Designing a nanobody against a Paenibacillus RNA 2',3'-cyclic phosphodiesterase

The surface that this nanobody covered on the RNA 2',3'-cyclic phosphodiesterase from Paenibacillus was a patch of strands bearing aromatic side chains, bordered by loops containing arginine and proline. All structures and effects on binding described here were computed estimates, and none was tested by experiment.

The target sequence: MSVEEEKWRLFVAVALPESVKNQLHAWCLERRKDWKFRKWVHPADYHITLQFLGDTPVTRVQALLDGLREAAAEARPFRLEAAGIGAFGRPDQPRVLWCGVDGDVDALRHLHSRVIAVNARLGYVPEERPYAPHITLARKFSEGEKLRDPLANKGLSFGDWTNDTIMLYRTRVTVSPMYEVVGIVSMRK

The starting nanobody: QVQLVESGGGLVQAGGSLRLSCAASGFTFGADLVWWYRQAPGKEREWVAAIDAEDGRTWYADSVKGRFTISRDNAKNTVYLQMNSLKPEDTAVYYCNVYEEGDGGLLFGYWGQGTQVTVSA

Residues are numbered sequentially along each chain, not by an antibody scheme. In the starting model, the binder's CDR1 and CDR2 gathered around the target loop from Gly89 to Asp92. CDR3 lay across the target's Phe88 and Trp98 and ran alongside the stretch from Glu127 to His134. Each variant was compared with its parent, the best design up to that point.

Predicted binding after L107I, in CDR3, was on par with that of the parent. The binder's Leu107 had rested against the target's Phe88, Trp98 and His134, with a backbone hydrogen bond to Ala132. Isoleucine lost Trp98 and added contact with Ala132 while keeping the rest, suggesting that a hydrophobic side chain of the same size could do similar work. The parent was retained.

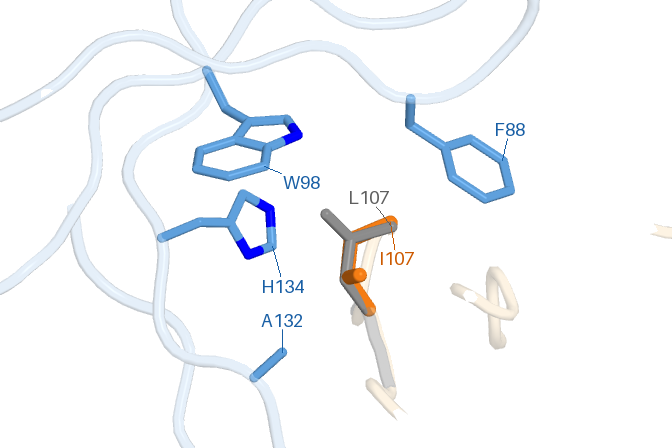
L107I beside target Phe88, Trp98, Ala132 and His134, with the old side chain gray, the new one orange and target residues blue. Here and below, any dashes link polar atoms that lie close in one sampled model; the text follows the consensus of the predictions, so the two can differ.

For Y110D, the prediction was that binding went sharply down. The binder's Tyr110, at the end of CDR3, had lain against the target's Arg129 and Pro130, and the variant could not be placed reliably on the target. Aspartate might seem a natural partner for arginine, but it probably could not replace the broad surface of the ring. Tyrosine stayed.

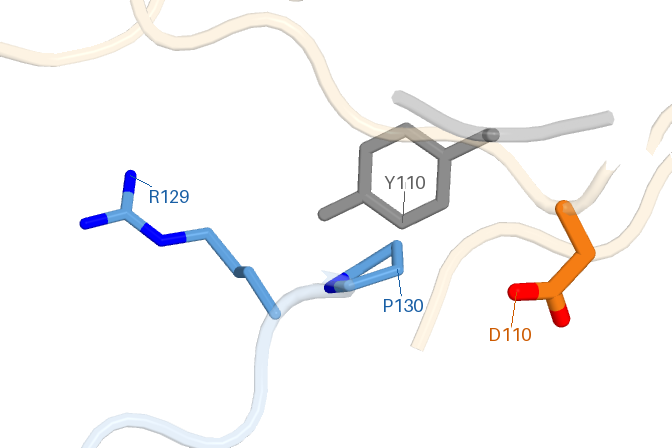
Y110D laid onto the parent's pose, with target Arg129 and Pro130.

G102D was predicted to be strongly unfavorable for binding. The binder's Gly102 had made no steady contact with the target, yet the variant had no dependable binding pose. Lost contacts could not explain this, although CDR3 may have needed a backbone shape that glycine adopts easily. The mutation was dropped.

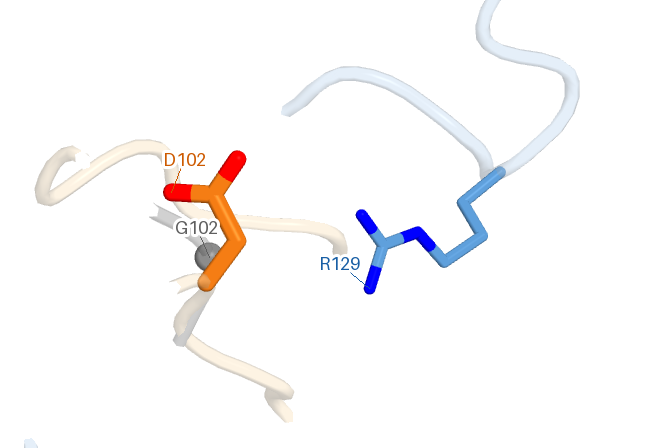
G102D near target Arg129.

With E100Y in place, the modeled binder appeared to fall far short of the parent. The binder's Glu100, in CDR3, had formed a salt bridge with the target's Arg129, and with tyrosine the complex became uncertain. Removing the charge and adding a bulky ring could both have contributed. Glutamate was kept.

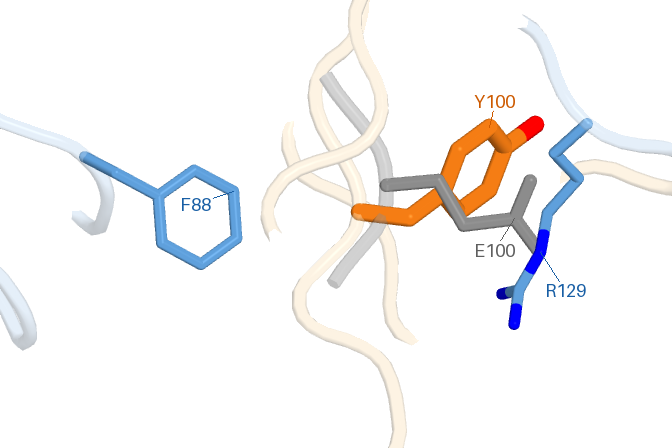
E100Y with target Phe88 and Arg129.

Computed binding after Y110L was far worse than the parent's. The binder's Tyr110 had covered the target's Arg129 and Pro130, and the leucine variant found no convincing position. Since neither aspartate nor leucine could substitute, the site seemed to call for tyrosine's flat ring or its hydroxyl, beyond simple hydrophobicity. The parent stood.

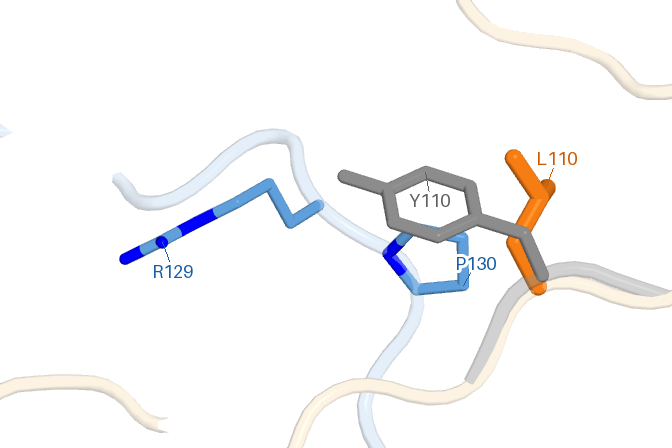
Y110L with target Arg129 and Pro130.

The computed call for A50M, in CDR2, was that binding went down. The binder's Ala50 had only grazed the target's Pro91, whereas methionine pressed against it. The binder's Trp35, Trp47 and Trp59 already surrounded that proline, so the longer side chain may have crowded an occupied space. Alanine remained.

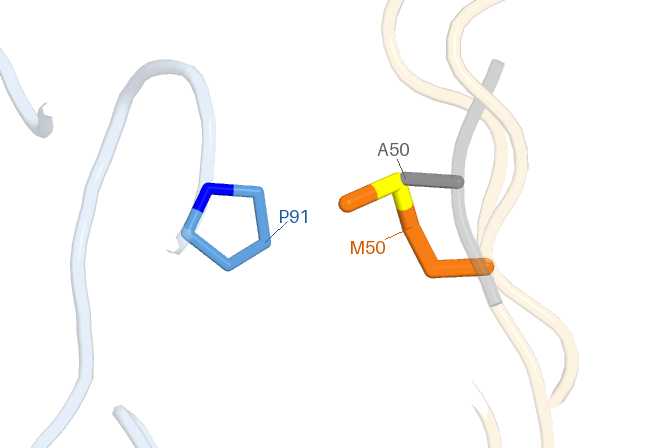
A50M beside target Pro91.

L33V, in CDR1, was predicted to be favorable for binding. The binder's Leu33 had touched the target's Gly89, Arg90 and Pro91, and valine kept Gly89 and Arg90 while withdrawing from Pro91. A shorter side chain perhaps let this loop settle more comfortably against the binder, though the contacts alone did not show why. This variant became the parent.

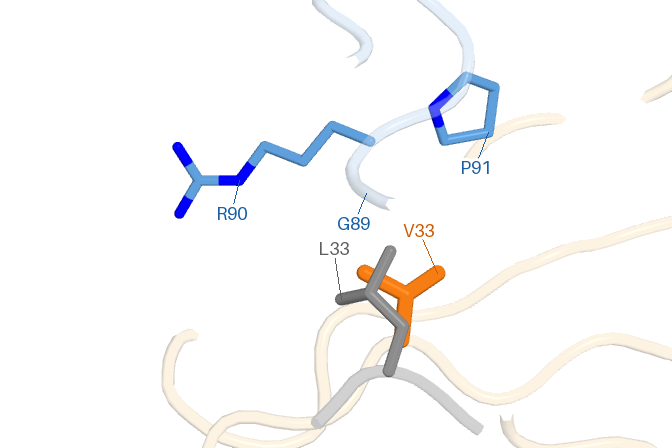
L33V with target Gly89, Arg90 and Pro91.

With D52Y, D55K and L107E together, the binder was predicted to perform far below the parent, and no trustworthy pose emerged. The binder's Asp52 and Asp55, in CDR2, had both formed salt bridges with the target's Arg90. The mutations removed these acids, introduced a positive charge in place of one, and put a carboxylate where Leu107 had met the target's Phe88, Trp98 and His134. Each was a plausible liability, but their effects could not be separated. None was kept.

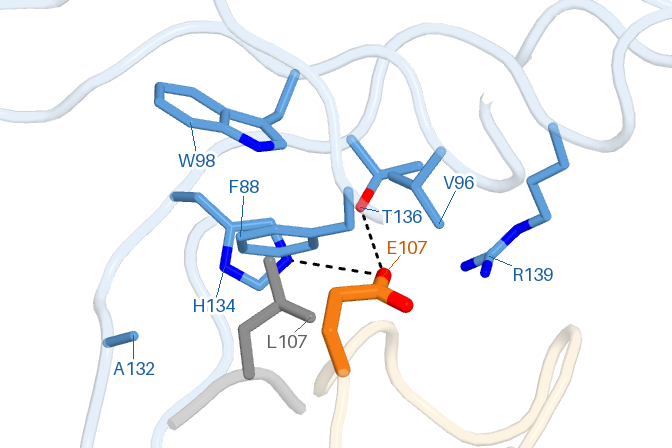
L107E with target Phe88, Val96, Trp98, Ala132, His134, Thr136 and Arg139.

Binding after F108W was estimated to be worse than that of the parent. The binder's Phe108, in CDR3, had lain against the target's Glu127, Arg129, Pro130 and Tyr131, and tryptophan met the same residues. The contacts therefore left the decline unexplained, though the larger ring may have fitted less well. Phenylalanine stayed.

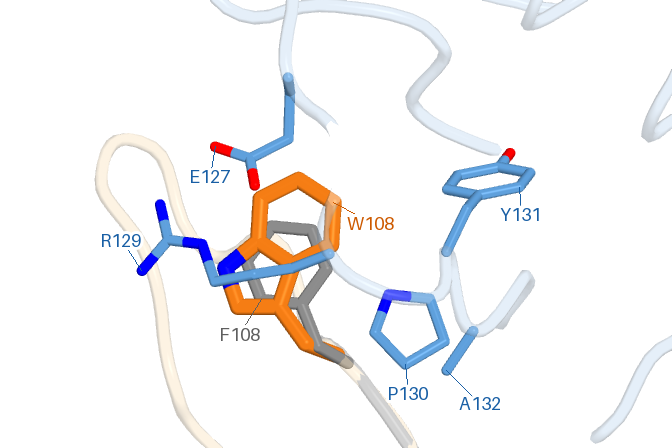
F108W with target Glu127, Arg129, Pro130, Tyr131 and Ala132.

For Y99R, predicted binding was down. The binder's Tyr99, at the start of CDR3, had engaged the target's Phe88 and Trp98, while arginine held only Phe88. Arginine can interact well with aromatic rings, but here a flexible, charged side chain seemed a poorer match than another ring. The mutation was discarded.

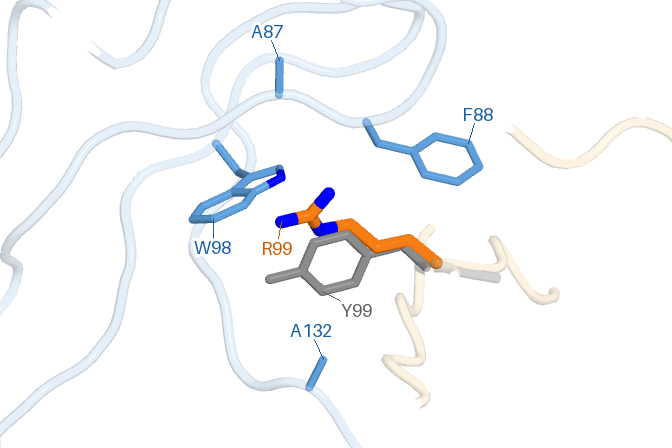
Y99R with target Ala87, Phe88, Trp98 and Ala132.

The combination of Y99I, E100Q and G104E, all in CDR3, was computed to be strongly unfavorable for binding. The binder's Ile99 kept the target's Phe88 but lost Trp98, and Gln100 merely brushed Phe88 and Arg129 in place of the former salt bridge. Gly104 had skimmed the target's Thr49 and Phe52, whereas Glu104 leaned on Phe52 and formed a salt bridge with Arg9. The binder's Leu106 also traded the target's Tyr131 for Phe52. The new contacts apparently did not offset the losses, but no single mutation could be blamed. The parent was unchanged.

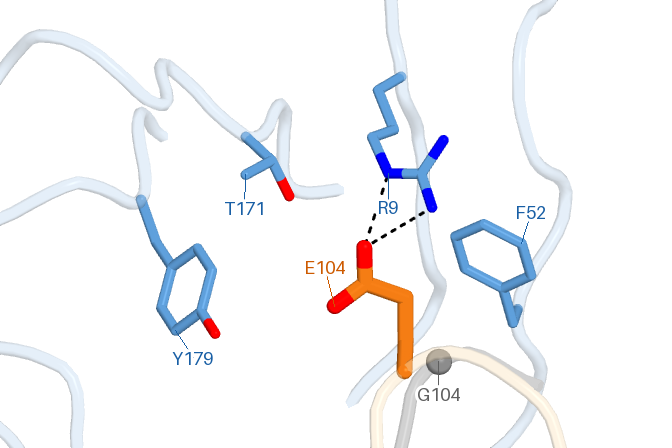
G104E with target Arg9, Phe52, Thr171 and Tyr179.

With G105P in place, the binder appeared in the models to underperform the parent. The backbone of its Gly105, in CDR3, had made a hydrogen bond to the target's His134, and proline preserved that bond. The contacts gave no explanation, but proline restricts the backbone and may have strained the loop. Glycine was retained.

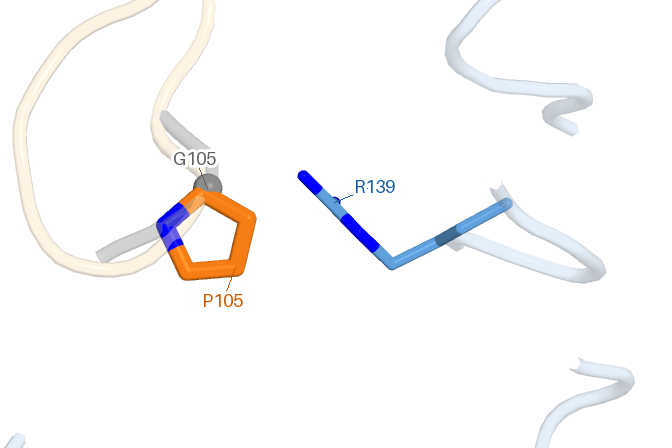
G105P near target Arg139.

Predicted binding after L107S was worse than the parent's. Serine kept leucine's contact with the target's Phe88 and the backbone bond to Ala132, but lost Trp98 and His134. Elsewhere, the binder's framework Trp47 gained a hydrogen bond to the backbone of the target's Leu151 and contact with Asn153. As isoleucine had been tolerated at position 107, the likely problem was that a small polar side chain left this site underfilled. Leucine stayed.

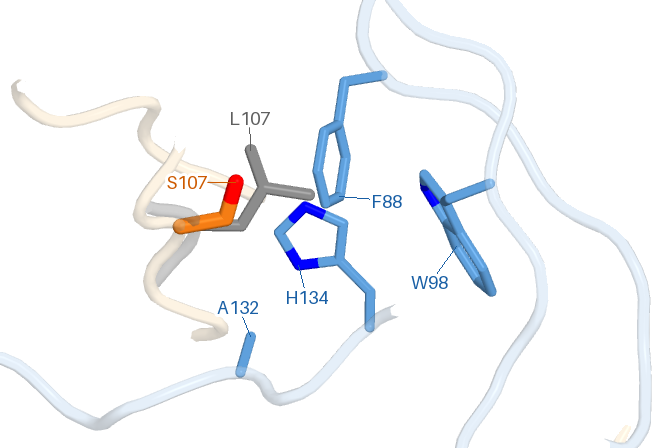
L107S with target Phe88, Trp98, Ala132 and His134.

The computed call for W35F, in CDR1, was that binding stayed roughly flat. Both tryptophan and phenylalanine rested on the target's Pro91, suggesting that either ring offered a suitable face for the proline. With no clear gain, the parent was kept.

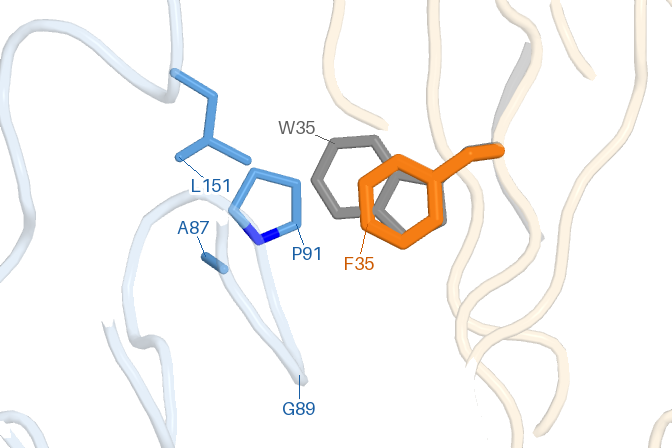
W35F with target Ala87, Gly89, Pro91 and Leu151.

E101M, in CDR3, was predicted to favor binding. The binder's Glu101 had formed salt bridges with the target's Arg95 and Arg139 in the starting model, but in the current parent it only lay against Phe88. Methionine kept that contact and reached the target's Val96, while the binder's Leu107 lost touch with Phe88. A nonpolar side chain probably suited these hydrophobic neighbors better than an unpaired carboxylate. This variant became the parent.

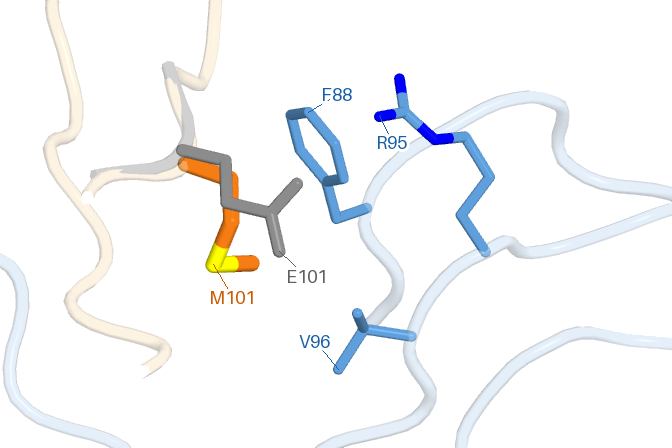
E101M with target Phe88, Arg95 and Val96.

With V33F, L107A and F108V in place, the binder was expected to trail the parent by a wide margin, and its placement became unreliable. The binder's Val33 had met the target's Gly89 and Arg90, Leu107 had met Trp98, Ala132 and His134, and Phe108 had met Glu127, Arg129 and Pro130. The mutations added bulk where a reduction had helped and trimmed the hydrophobic core of CDR3. Either could have been costly, and their shares remained unknown. All were discarded.

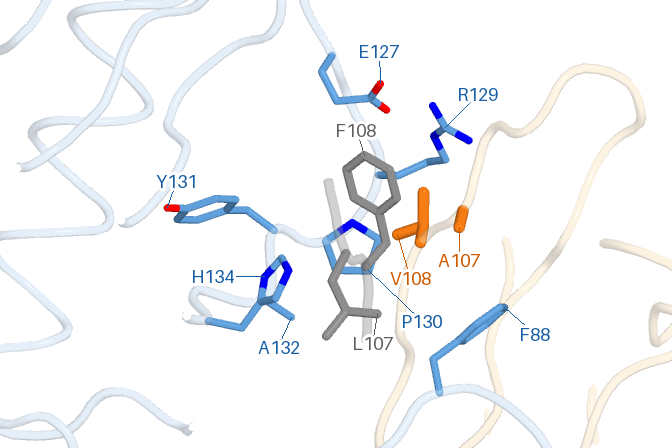
L107A and F108V laid onto the parent's pose, with target Phe88, Glu127, Arg129, Pro130, Tyr131, Ala132 and His134.

Predicted binding after E54G, Y99W and L106M was better than that of the parent. The binder's position 54, in CDR2, made no steady target contact before or after. In CDR3, Trp99 kept tyrosine's contacts with the target's Phe88 and Trp98 and added Ala132. Met106 kept leucine's contacts with Thr49 and Tyr131 and extended to Leu50 and Gln51. A broader ring and a longer, flexible side chain may have filled the surface more completely, but no mutation could be credited alone. All three were carried forward.

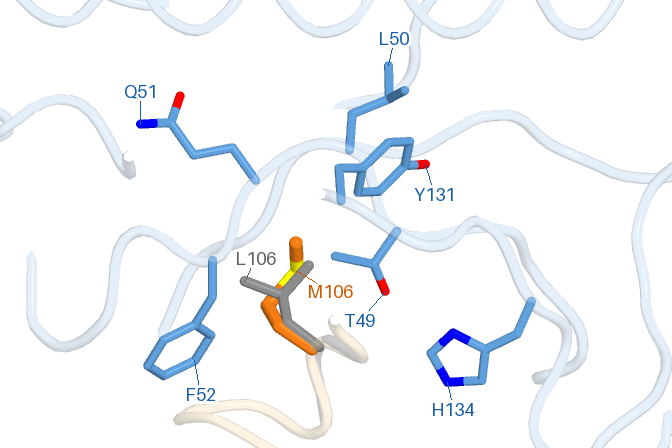
L106M with target Thr49, Leu50, Gln51, Phe52, Tyr131 and His134.

That variant was the best design overall, carrying L33V, E54G, Y99W, E101M and L106M. It was predicted to bind far better than the starting nanobody, with a confidently modeled interface.

Its sequence: QVQLVESGGGLVQAGGSLRLSCAASGFTFGADVVWWYRQAPGKEREWVAAIDAGDGRTWYADSVKGRFTISRDNAKNTVYLQMNSLKPEDTAVYYCNVWEMGDGGMLFGYWGQGTQVTVSA

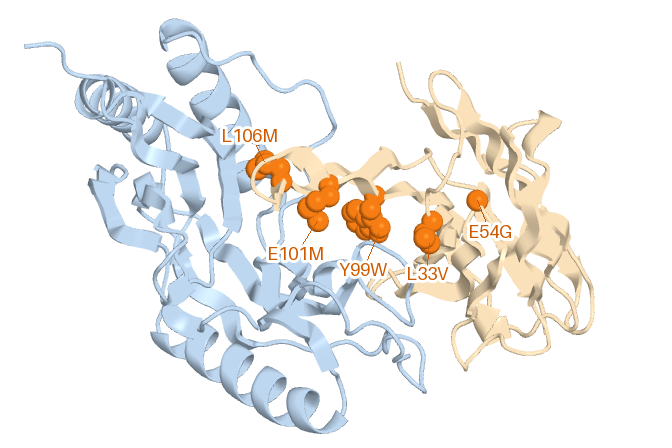
The final complex, with the target pale blue, the binder pale orange and the side chains that differ from the start as orange spheres.

Taken together, the predictions favored a CDR3 that covered the target's Phe88, Val96 and Trp98 with an aromatic residue at binder position 99, methionine at 101 and leucine or isoleucine at 107. Along the target's Arg129 to Ala132, they favored Glu100, Phe108 and Tyr110, supported by backbone hydrogen bonds from the binder's Leu107 and Gly109. The binder's Met106 reached the target's Thr49 to Gln51, although its benefit was never isolated. Around the target's Arg90 and Pro91, the preferred binder had compact side chains at 33 and 50, an aromatic ring at 35, and aspartates at 52 and 55, the last two tested only in combination with another mutation.

The predictions argued against extra bulk at binder positions 50 and 108, arginine at 99, serine at 107, losing the acid at 100 or the tyrosine at 110, and putting aspartate or proline in place of the glycines at 102 and 105, respectively. They favored well-fitted nonpolar contacts at the center, with acidic side chains kept where a target arginine steadily paired with them.